# A minibinder for a gamma-glutamylcyclotransferase AIG2-like protein

The target is a gamma-glutamylcyclotransferase AIG2-like domain-containing protein from Bacteroidota.

Target sequence: MVHLFSYGTLQKEQVQLETFGRLLEGEKDILTGYTMKMVEITDPEVLRKSNQKYHPILELSGDSSDEVEGMLFEVTEEEILRADEYEVDDYKRIETVFKSGKKGFIYVAK

Starting binder sequence: SKELERRIEEARKKLDEIVYLVKEKGVSFSKGFDIFKSFLEKRLSPEIVKKFLNKFKEATGYPPH

All structures and effects on binding here are computed predictions, not measurements.

## Helix 3 and the C-terminal tail

Does the binder do worse after p.Lys55Glu than the starting design? Yes, it is predicted to bind worse, so the starting design remains the running best.

Lys55, on the binder's helix 3, forms salt bridges with target Asp43 and Glu45 and rests against Val46. Glutamate makes no lasting contact, probably because those acidic residues repel it. Helix 1 also loses contacts, including that of binder Arg12 with target Glu45.

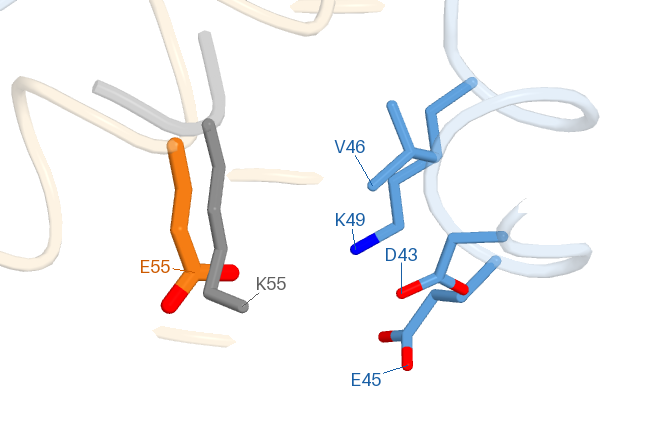
The p.Lys55Glu site, with the old side chain gray, the new one orange, and target Asp43, Glu45, Val46 and Lys49 blue. Throughout, dashed lines are the polar contacts of just the one model drawn; the description keeps to bonds found in a majority of the models.

Can you tell whether p.Val27Asn + p.Pro64Phe damages the interface? Yes, binding is expected to suffer badly, and both mutations are dropped.

Binder loop position 27 only grazes target Glu18, before and after. In the binder's tail, Pro64 nestles among target Leu10, Ala83, Tyr86 and Glu87, whereas phenylalanine merely skims that area. A compact, rigid ring may fit better here, though this step does not separate the two mutations.

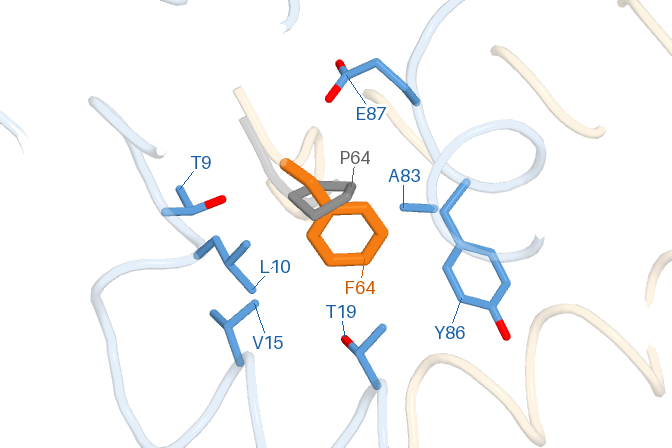
The p.Pro64Phe site with target Leu10, Ala83, Tyr86 and Glu87.

What consequence does p.Asp34Leu + p.His65Arg have for binding? Predicted binding becomes far weaker, and the running best stands.

Asp34, on binder helix 2, pairs with target Arg82 through a charge that leucine lacks. His65, the binder's last residue, lies against target Pro56 and hydrogen-bonds to Glu87 and Tyr91, while its backbone bonds to target Ser6, Gly8, Thr9 and Glu87. The variant cannot be placed reliably on the target, so its contacts are unknown, and either mutation could be responsible.

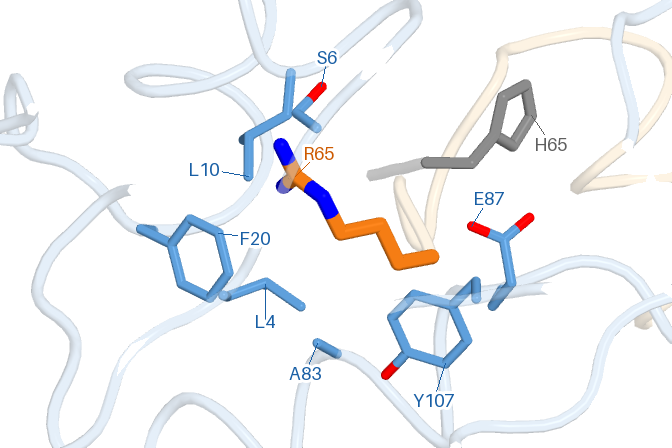
The p.His65Arg site, with the variant laid onto the earlier design's pose, near target Ser6, Leu10, Glu87 and Tyr107.

Is the p.His65Phe variant a stronger binder? No, it is predicted to be much weaker and is set aside.

Phenylalanine finds largely hydrophobic neighbors, including target Leu4, Leu10, Tyr86 and Tyr107, and makes a backbone bond to Tyr7. Histidine's hydrogen bonds disappear, however, and binder Phe29 loses contact with target Thr19. An aromatic ring without polar atoms appears to be insufficient.

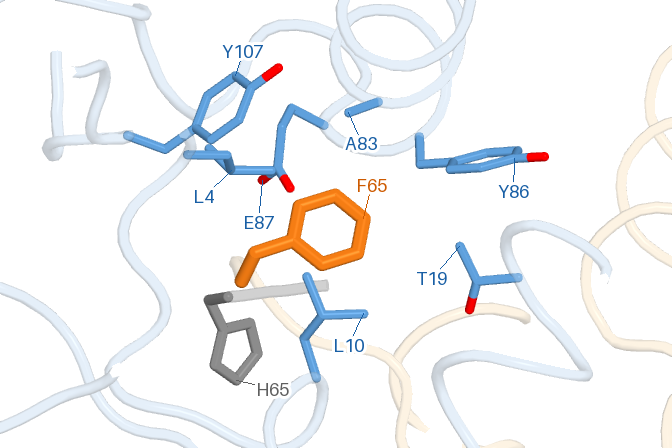
The p.His65Phe site with target Leu4, Leu10, Tyr86 and Tyr107.

Is the binder worse after p.His65Ser than the running best? Yes, modelled binding is far worse, so histidine stays.

No dependable binding arrangement emerges for this variant. Serine can hydrogen-bond, but it is probably too short to reach target Glu87 and Tyr91 while filling the space beside Pro56. Polarity alone seems insufficient too.

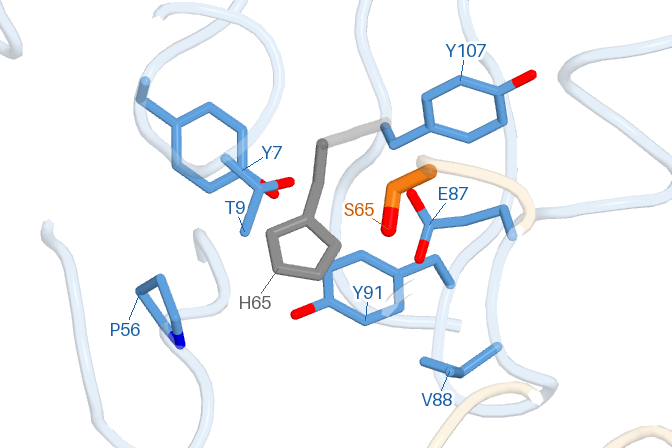
The p.His65Ser variant laid onto the earlier design's pose, near target Pro56, Glu87 and Tyr91.

## The turn into helix 2 and the base of the tail

Would you say that p.Leu15Gln + p.Ser28Arg harms the interface? Yes, predicted binding suffers greatly, and neither mutation is kept.

On binder helix 1, Leu15 leans on target Lys49, which glutamine hardly reaches. Binder Arg12 and Asp16 also lose their packing against target Glu45 and Lys49, respectively. In the binder's loop, Ser28 only brushes target Glu18, while arginine lies against Glu18 and Gly21 and bonds to the Leu17 backbone. The losses along helix 1 may outweigh these new contacts, but neither mutation is tested alone.

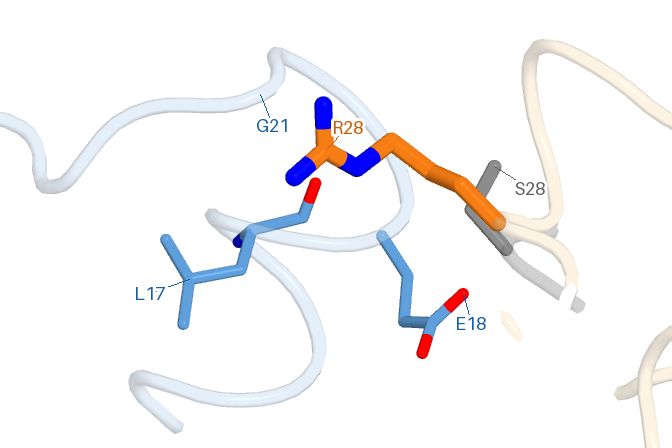
The p.Ser28Arg site with target Leu17, Glu18 and Gly21.

What does p.Phe29Arg do to binding? Computed binding becomes much weaker, and the mutation is discarded.

Phe29, at the start of binder helix 2, sits against target Glu18, Thr19 and Tyr86, with a backbone hydrogen bond to Glu18. The arginine variant has no trustworthy placement. A flexible, charged side chain is presumably a poor substitute for a flat, nonpolar ring on this patch.

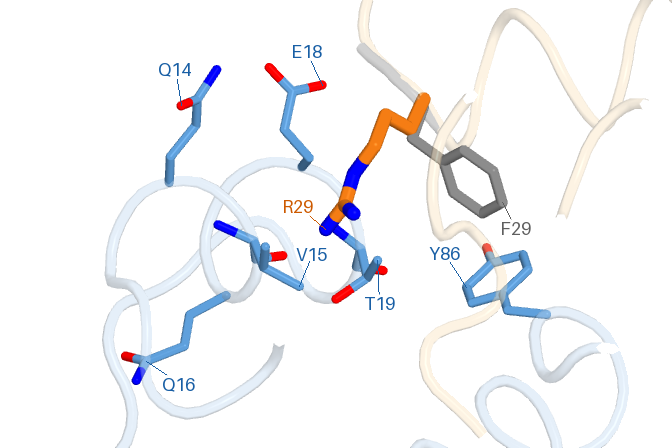
The p.Phe29Arg variant laid onto the earlier design's pose, near target Glu18, Thr19 and Tyr86.

Is the p.Gly61Leu variant a stronger binder? No, it is predicted to be weaker, so glycine remains.

Gly61, where the binder's tail begins, makes only glancing contact with target Thr9. Leucine reaches target Gln52, and other contacts shift: binder Pro64 gains target Tyr107, while binder Tyr62 loses its packing against target Gln14. Glycine allows backbone angles that leucine resists, which may help seat the tail.

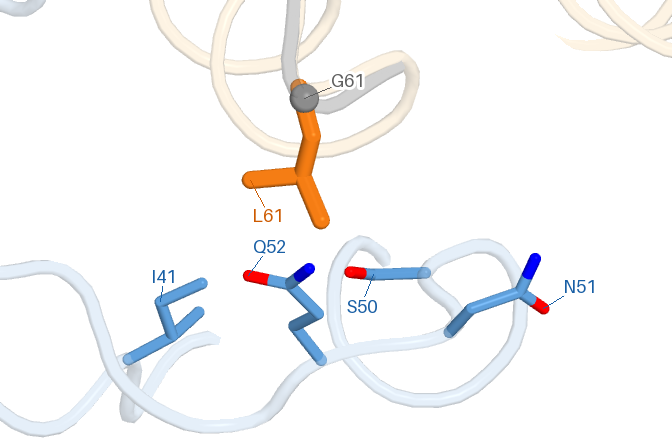
The p.Gly61Leu site with target Ile41, Ser50, Asn51 and Gln52.

Does the binder do worse after p.Ser28Lys than the running best? No, it is predicted to bind better, and this variant becomes the running best.

Serine brushes target Glu18, and lysine only lightly touches Leu17, Glu18 and Gly21, so the contacts do not explain the gain. Attraction to Glu18 is possible, although arginine offered the same charge in a variant that fared badly with p.Leu15Gln alongside. The salt bridge from binder Asp16 to target Arg48 disappears here, as in several unsuccessful steps, suggesting that it is dispensable.

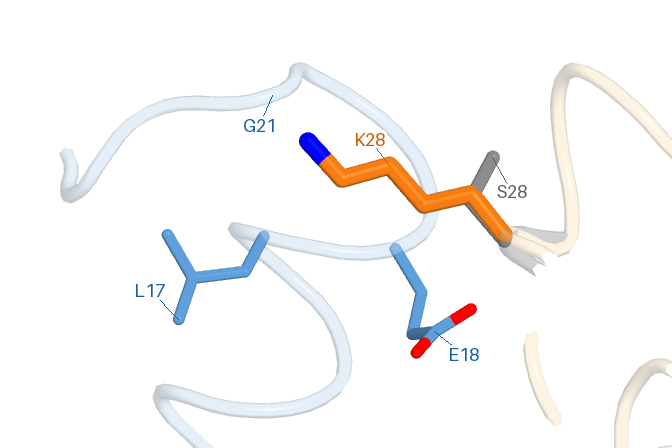
The p.Ser28Lys site with target Leu17, Glu18 and Gly21.

## The faces of the three helices

Can you tell whether p.Asp16His damages the interface? Yes, binding is expected to suffer relative to the Lys28 design, which stays the running best.

On binder helix 1, Asp16 forms a salt bridge with target Lys49. Histidine still touches that lysine and hydrogen-bonds to it, but the charge pairing is gone, as is the contact between binder Ala59 and the same lysine. A mostly neutral ring probably complements it less well than a carboxylate.

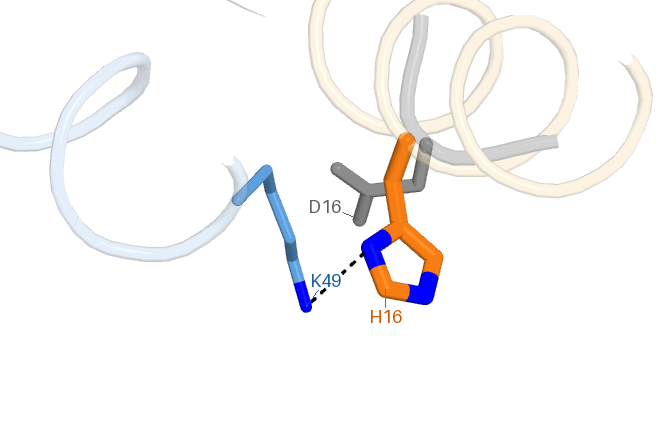
The p.Asp16His site with target Lys49.

What consequence does p.Leu15Asp + p.His65Ile have for binding? Predicted binding becomes far weaker, and both mutations are rejected.

In the running best, Leu15 rests against target Glu45 and Lys49, and His65 retains its bonds to target Glu87 and Tyr91. The variant's position is too uncertain to assign contacts. Aspartate could be repelled by Glu45, and isoleucine's side chain cannot hydrogen-bond, but their shares of the loss are unknown.

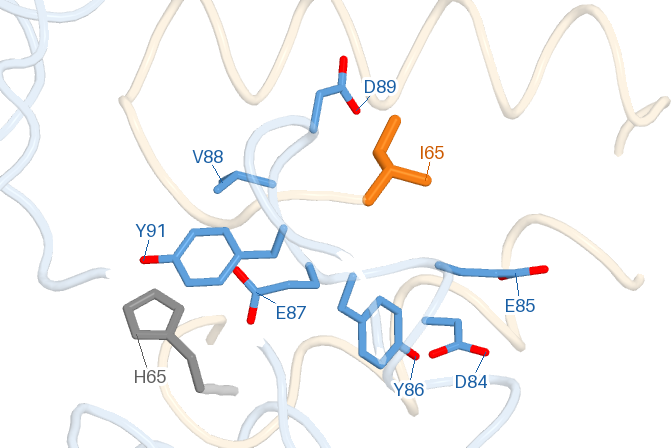
The p.His65Ile site, with the variant laid onto the earlier design's pose, near target Tyr86, Glu87, Val88 and Tyr91.

Is the p.Phe29Tyr variant a stronger binder? No, it is modelled as weaker, and phenylalanine is retained.

Tyrosine keeps the same contacts with target Glu18, Thr19 and Tyr86. A backbone bond between binder His65 and target Leu10 is lost, but the contacts offer no clear explanation. One possibility is that the added hydroxyl gives up water without gaining a partner.

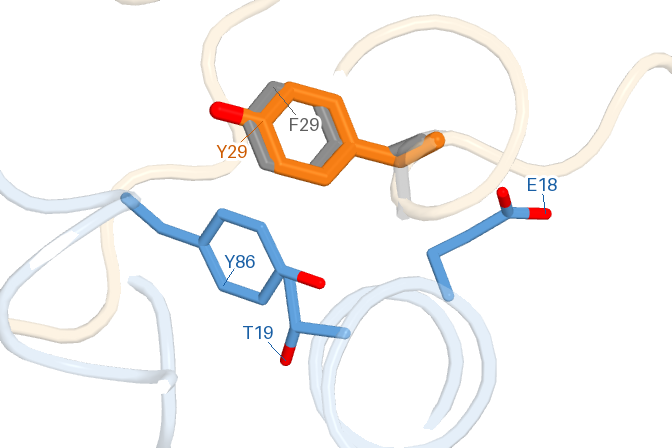
The p.Phe29Tyr site with target Glu18, Thr19 and Tyr86.

Is the binder worse after p.Lys50Arg + p.Glu58Leu than the running best? No, it is predicted to bind better, and both mutations join Lys28 in the running best.

Both sit on binder helix 3. Lys50 touches target Asp89, and arginine adds a salt bridge to it. Binder Glu58 holds a charge against the hydrophobic target residues Ile41 and Val46, close to the similarly charged Asp90. Leucine removes that charge, keeps the packing and also reaches target Val88. Either change could plausibly help, and neither can be credited alone. The bond from binder His65 to target Leu10 is lost here too, so its loss need not be decisive.

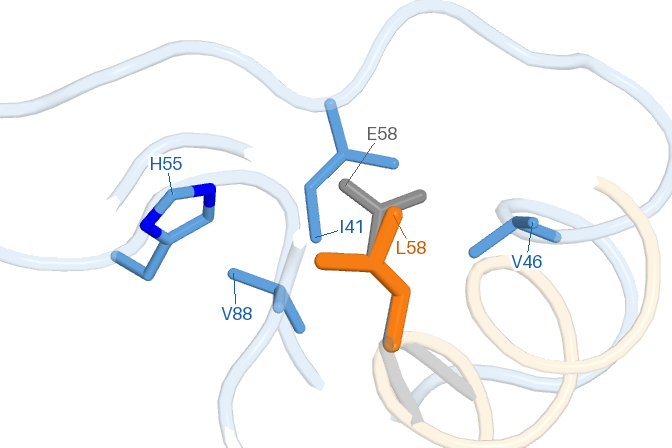
The p.Glu58Leu site with target Ile41, Val46, His55 and Val88.

## Around the target's Tyr86 and Glu87

Would you say that p.Tyr62Asn + p.Pro63Asn harms the interface? Yes, predicted binding suffers, and the running best is unchanged.

In the binder's tail, Tyr62 hydrogen-bonds to target Gln14 and lies across Gln14, Val15 and Glu18; asparagine keeps only Val15. At binder position 63, asparagine preserves the backbone bond to target Thr9 but gives up proline's packing against Tyr86, Glu87 and Val88. Lost surface contact at either position may account for the result.

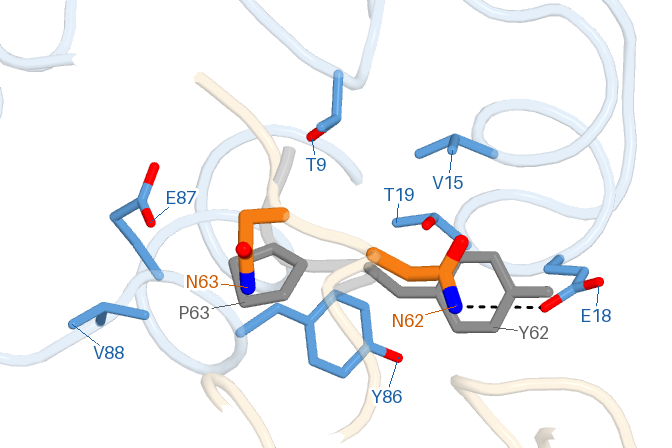
The p.Tyr62Asn + p.Pro63Asn sites with target Thr9, Val15, Glu18, Tyr86, Glu87 and Val88.

How does p.Ser30Val affect binding? Computed binding becomes weaker, so serine stays.

Ser30, on binder helix 2, shares a backbone hydrogen bond with target Glu18. Valine trades this for packing against target Thr19 and Tyr86, while binder Leu15, Lys28 and Leu58 lose packing against target Lys49, Glu18 and Ile41, respectively. The branched side chain may nudge the whole binder out of position.

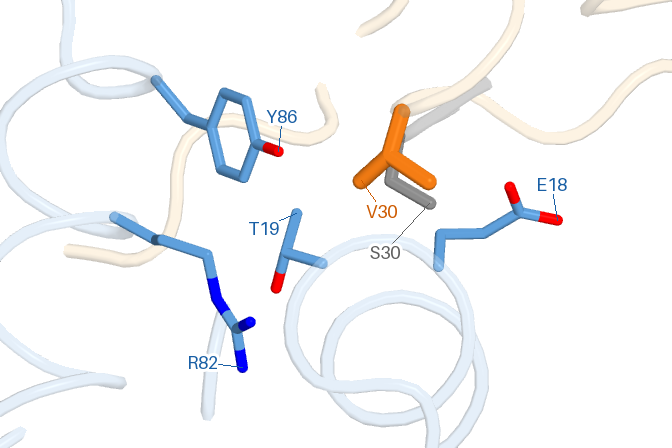
The p.Ser30Val site with target Glu18, Thr19, Arg82 and Tyr86.

Is the p.Pro64Met variant a stronger binder? No, it is predicted to be far weaker and is not carried forward.

Methionine still meets target Leu10 and Tyr86 but exchanges Ala83 and Glu87 for Thr19 and Phe20. On helix 3, binder Asn54 and Lys57 lose their bonds to the target backbone at Asp89 and Glu85. As in the variant containing p.Pro64Phe, hydrophobic bulk seems unable to replace proline's shape and rigidity.

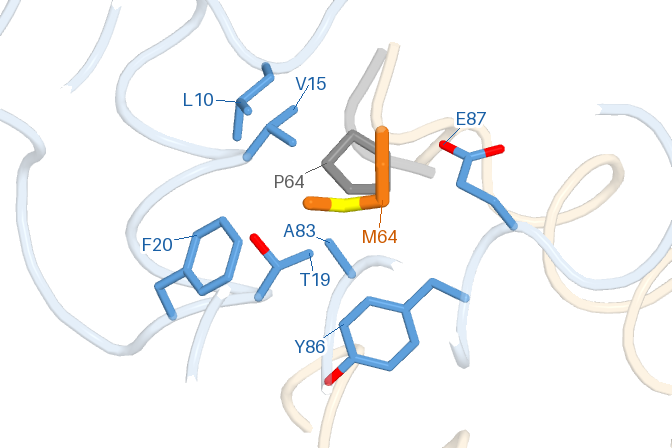
The p.Pro64Met site with target Leu10, Thr19, Phe20, Ala83, Tyr86 and Glu87.

Does the binder do worse after p.His65Leu than the running best? Yes, modelled binding is much worse, and histidine is kept.

Leucine stays against target Glu87 and Tyr91, touches Tyr107, and makes backbone bonds to Ser6, Gly8 and Leu10. It loses the contact with target Pro56 and the hydrogen bonds to Thr9, Glu87 and Tyr91. Occupying the site apparently does not compensate for those polar interactions.

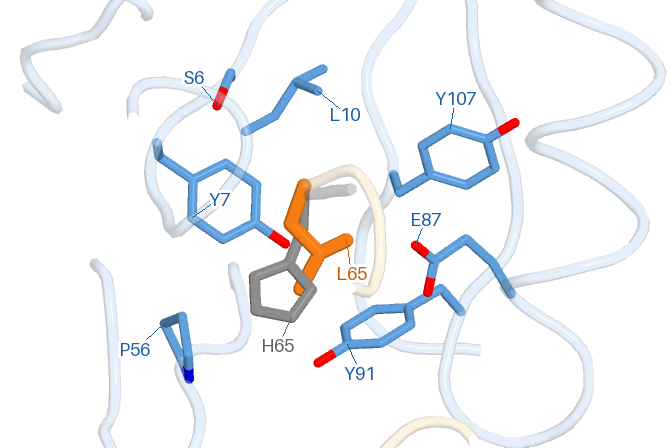
The p.His65Leu site with target Ser6, Pro56, Glu87, Tyr91 and Tyr107.

## The whole interface

The best design overall carries p.Ser28Lys + p.Lys50Arg + p.Glu58Leu. It is predicted to bind better than the starting design, and its interface is modelled with confidence.

Final binder sequence: SKELERRIEEARKKLDEIVYLVKEKGVKFSKGFDIFKSFLEKRLSPEIVRKFLNKFKLATGYPPH

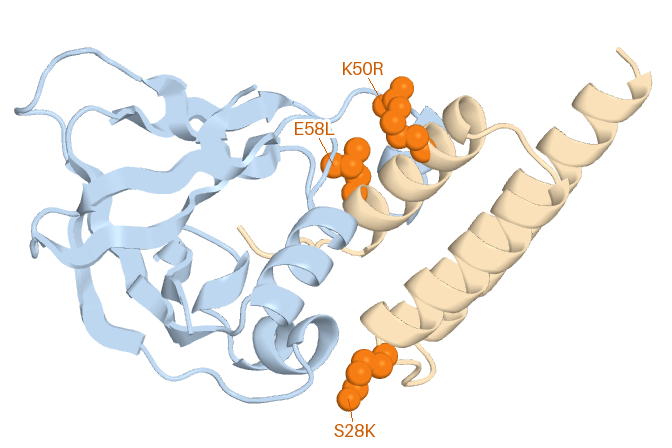
The final complex, with the target pale blue, the binder pale orange, and the side chains that differ from the start as orange spheres.

The predictions favor a binder whose tail ends in Pro64 and His65. Proline fits compactly beside target Leu10 and Tyr86, and histidine combines ring packing with hydrogen bonds to target Glu87 and Tyr91. Every variant that replaces either fares much worse. Flexible Gly61 and the rings of Tyr62 and Pro63, tested as a pair, are also preferred in the binder's tail.

At the start of binder helix 2, they favor a nonpolar aromatic Phe29 against target Glu18, Thr19 and Tyr86, flanked by a positive Lys28 and a small Ser30. On the other helices they favor complementary charges: binder Asp16 with target Lys49, and binder Lys55 with target Asp43 and Glu45. Binder Arg50 beside target Asp89 and binder Leu58 against target Ile41, Val46 and Val88 are favored together. A hydrophobic residue at binder position 15 also appears useful, although it is only changed alongside other mutations.

The predictions argue against a negative charge at binder position 55, extra bulk at 30, 61 or 64, added polarity at 29, and any new packing that comes at the cost of the hydrogen bonds made by His65.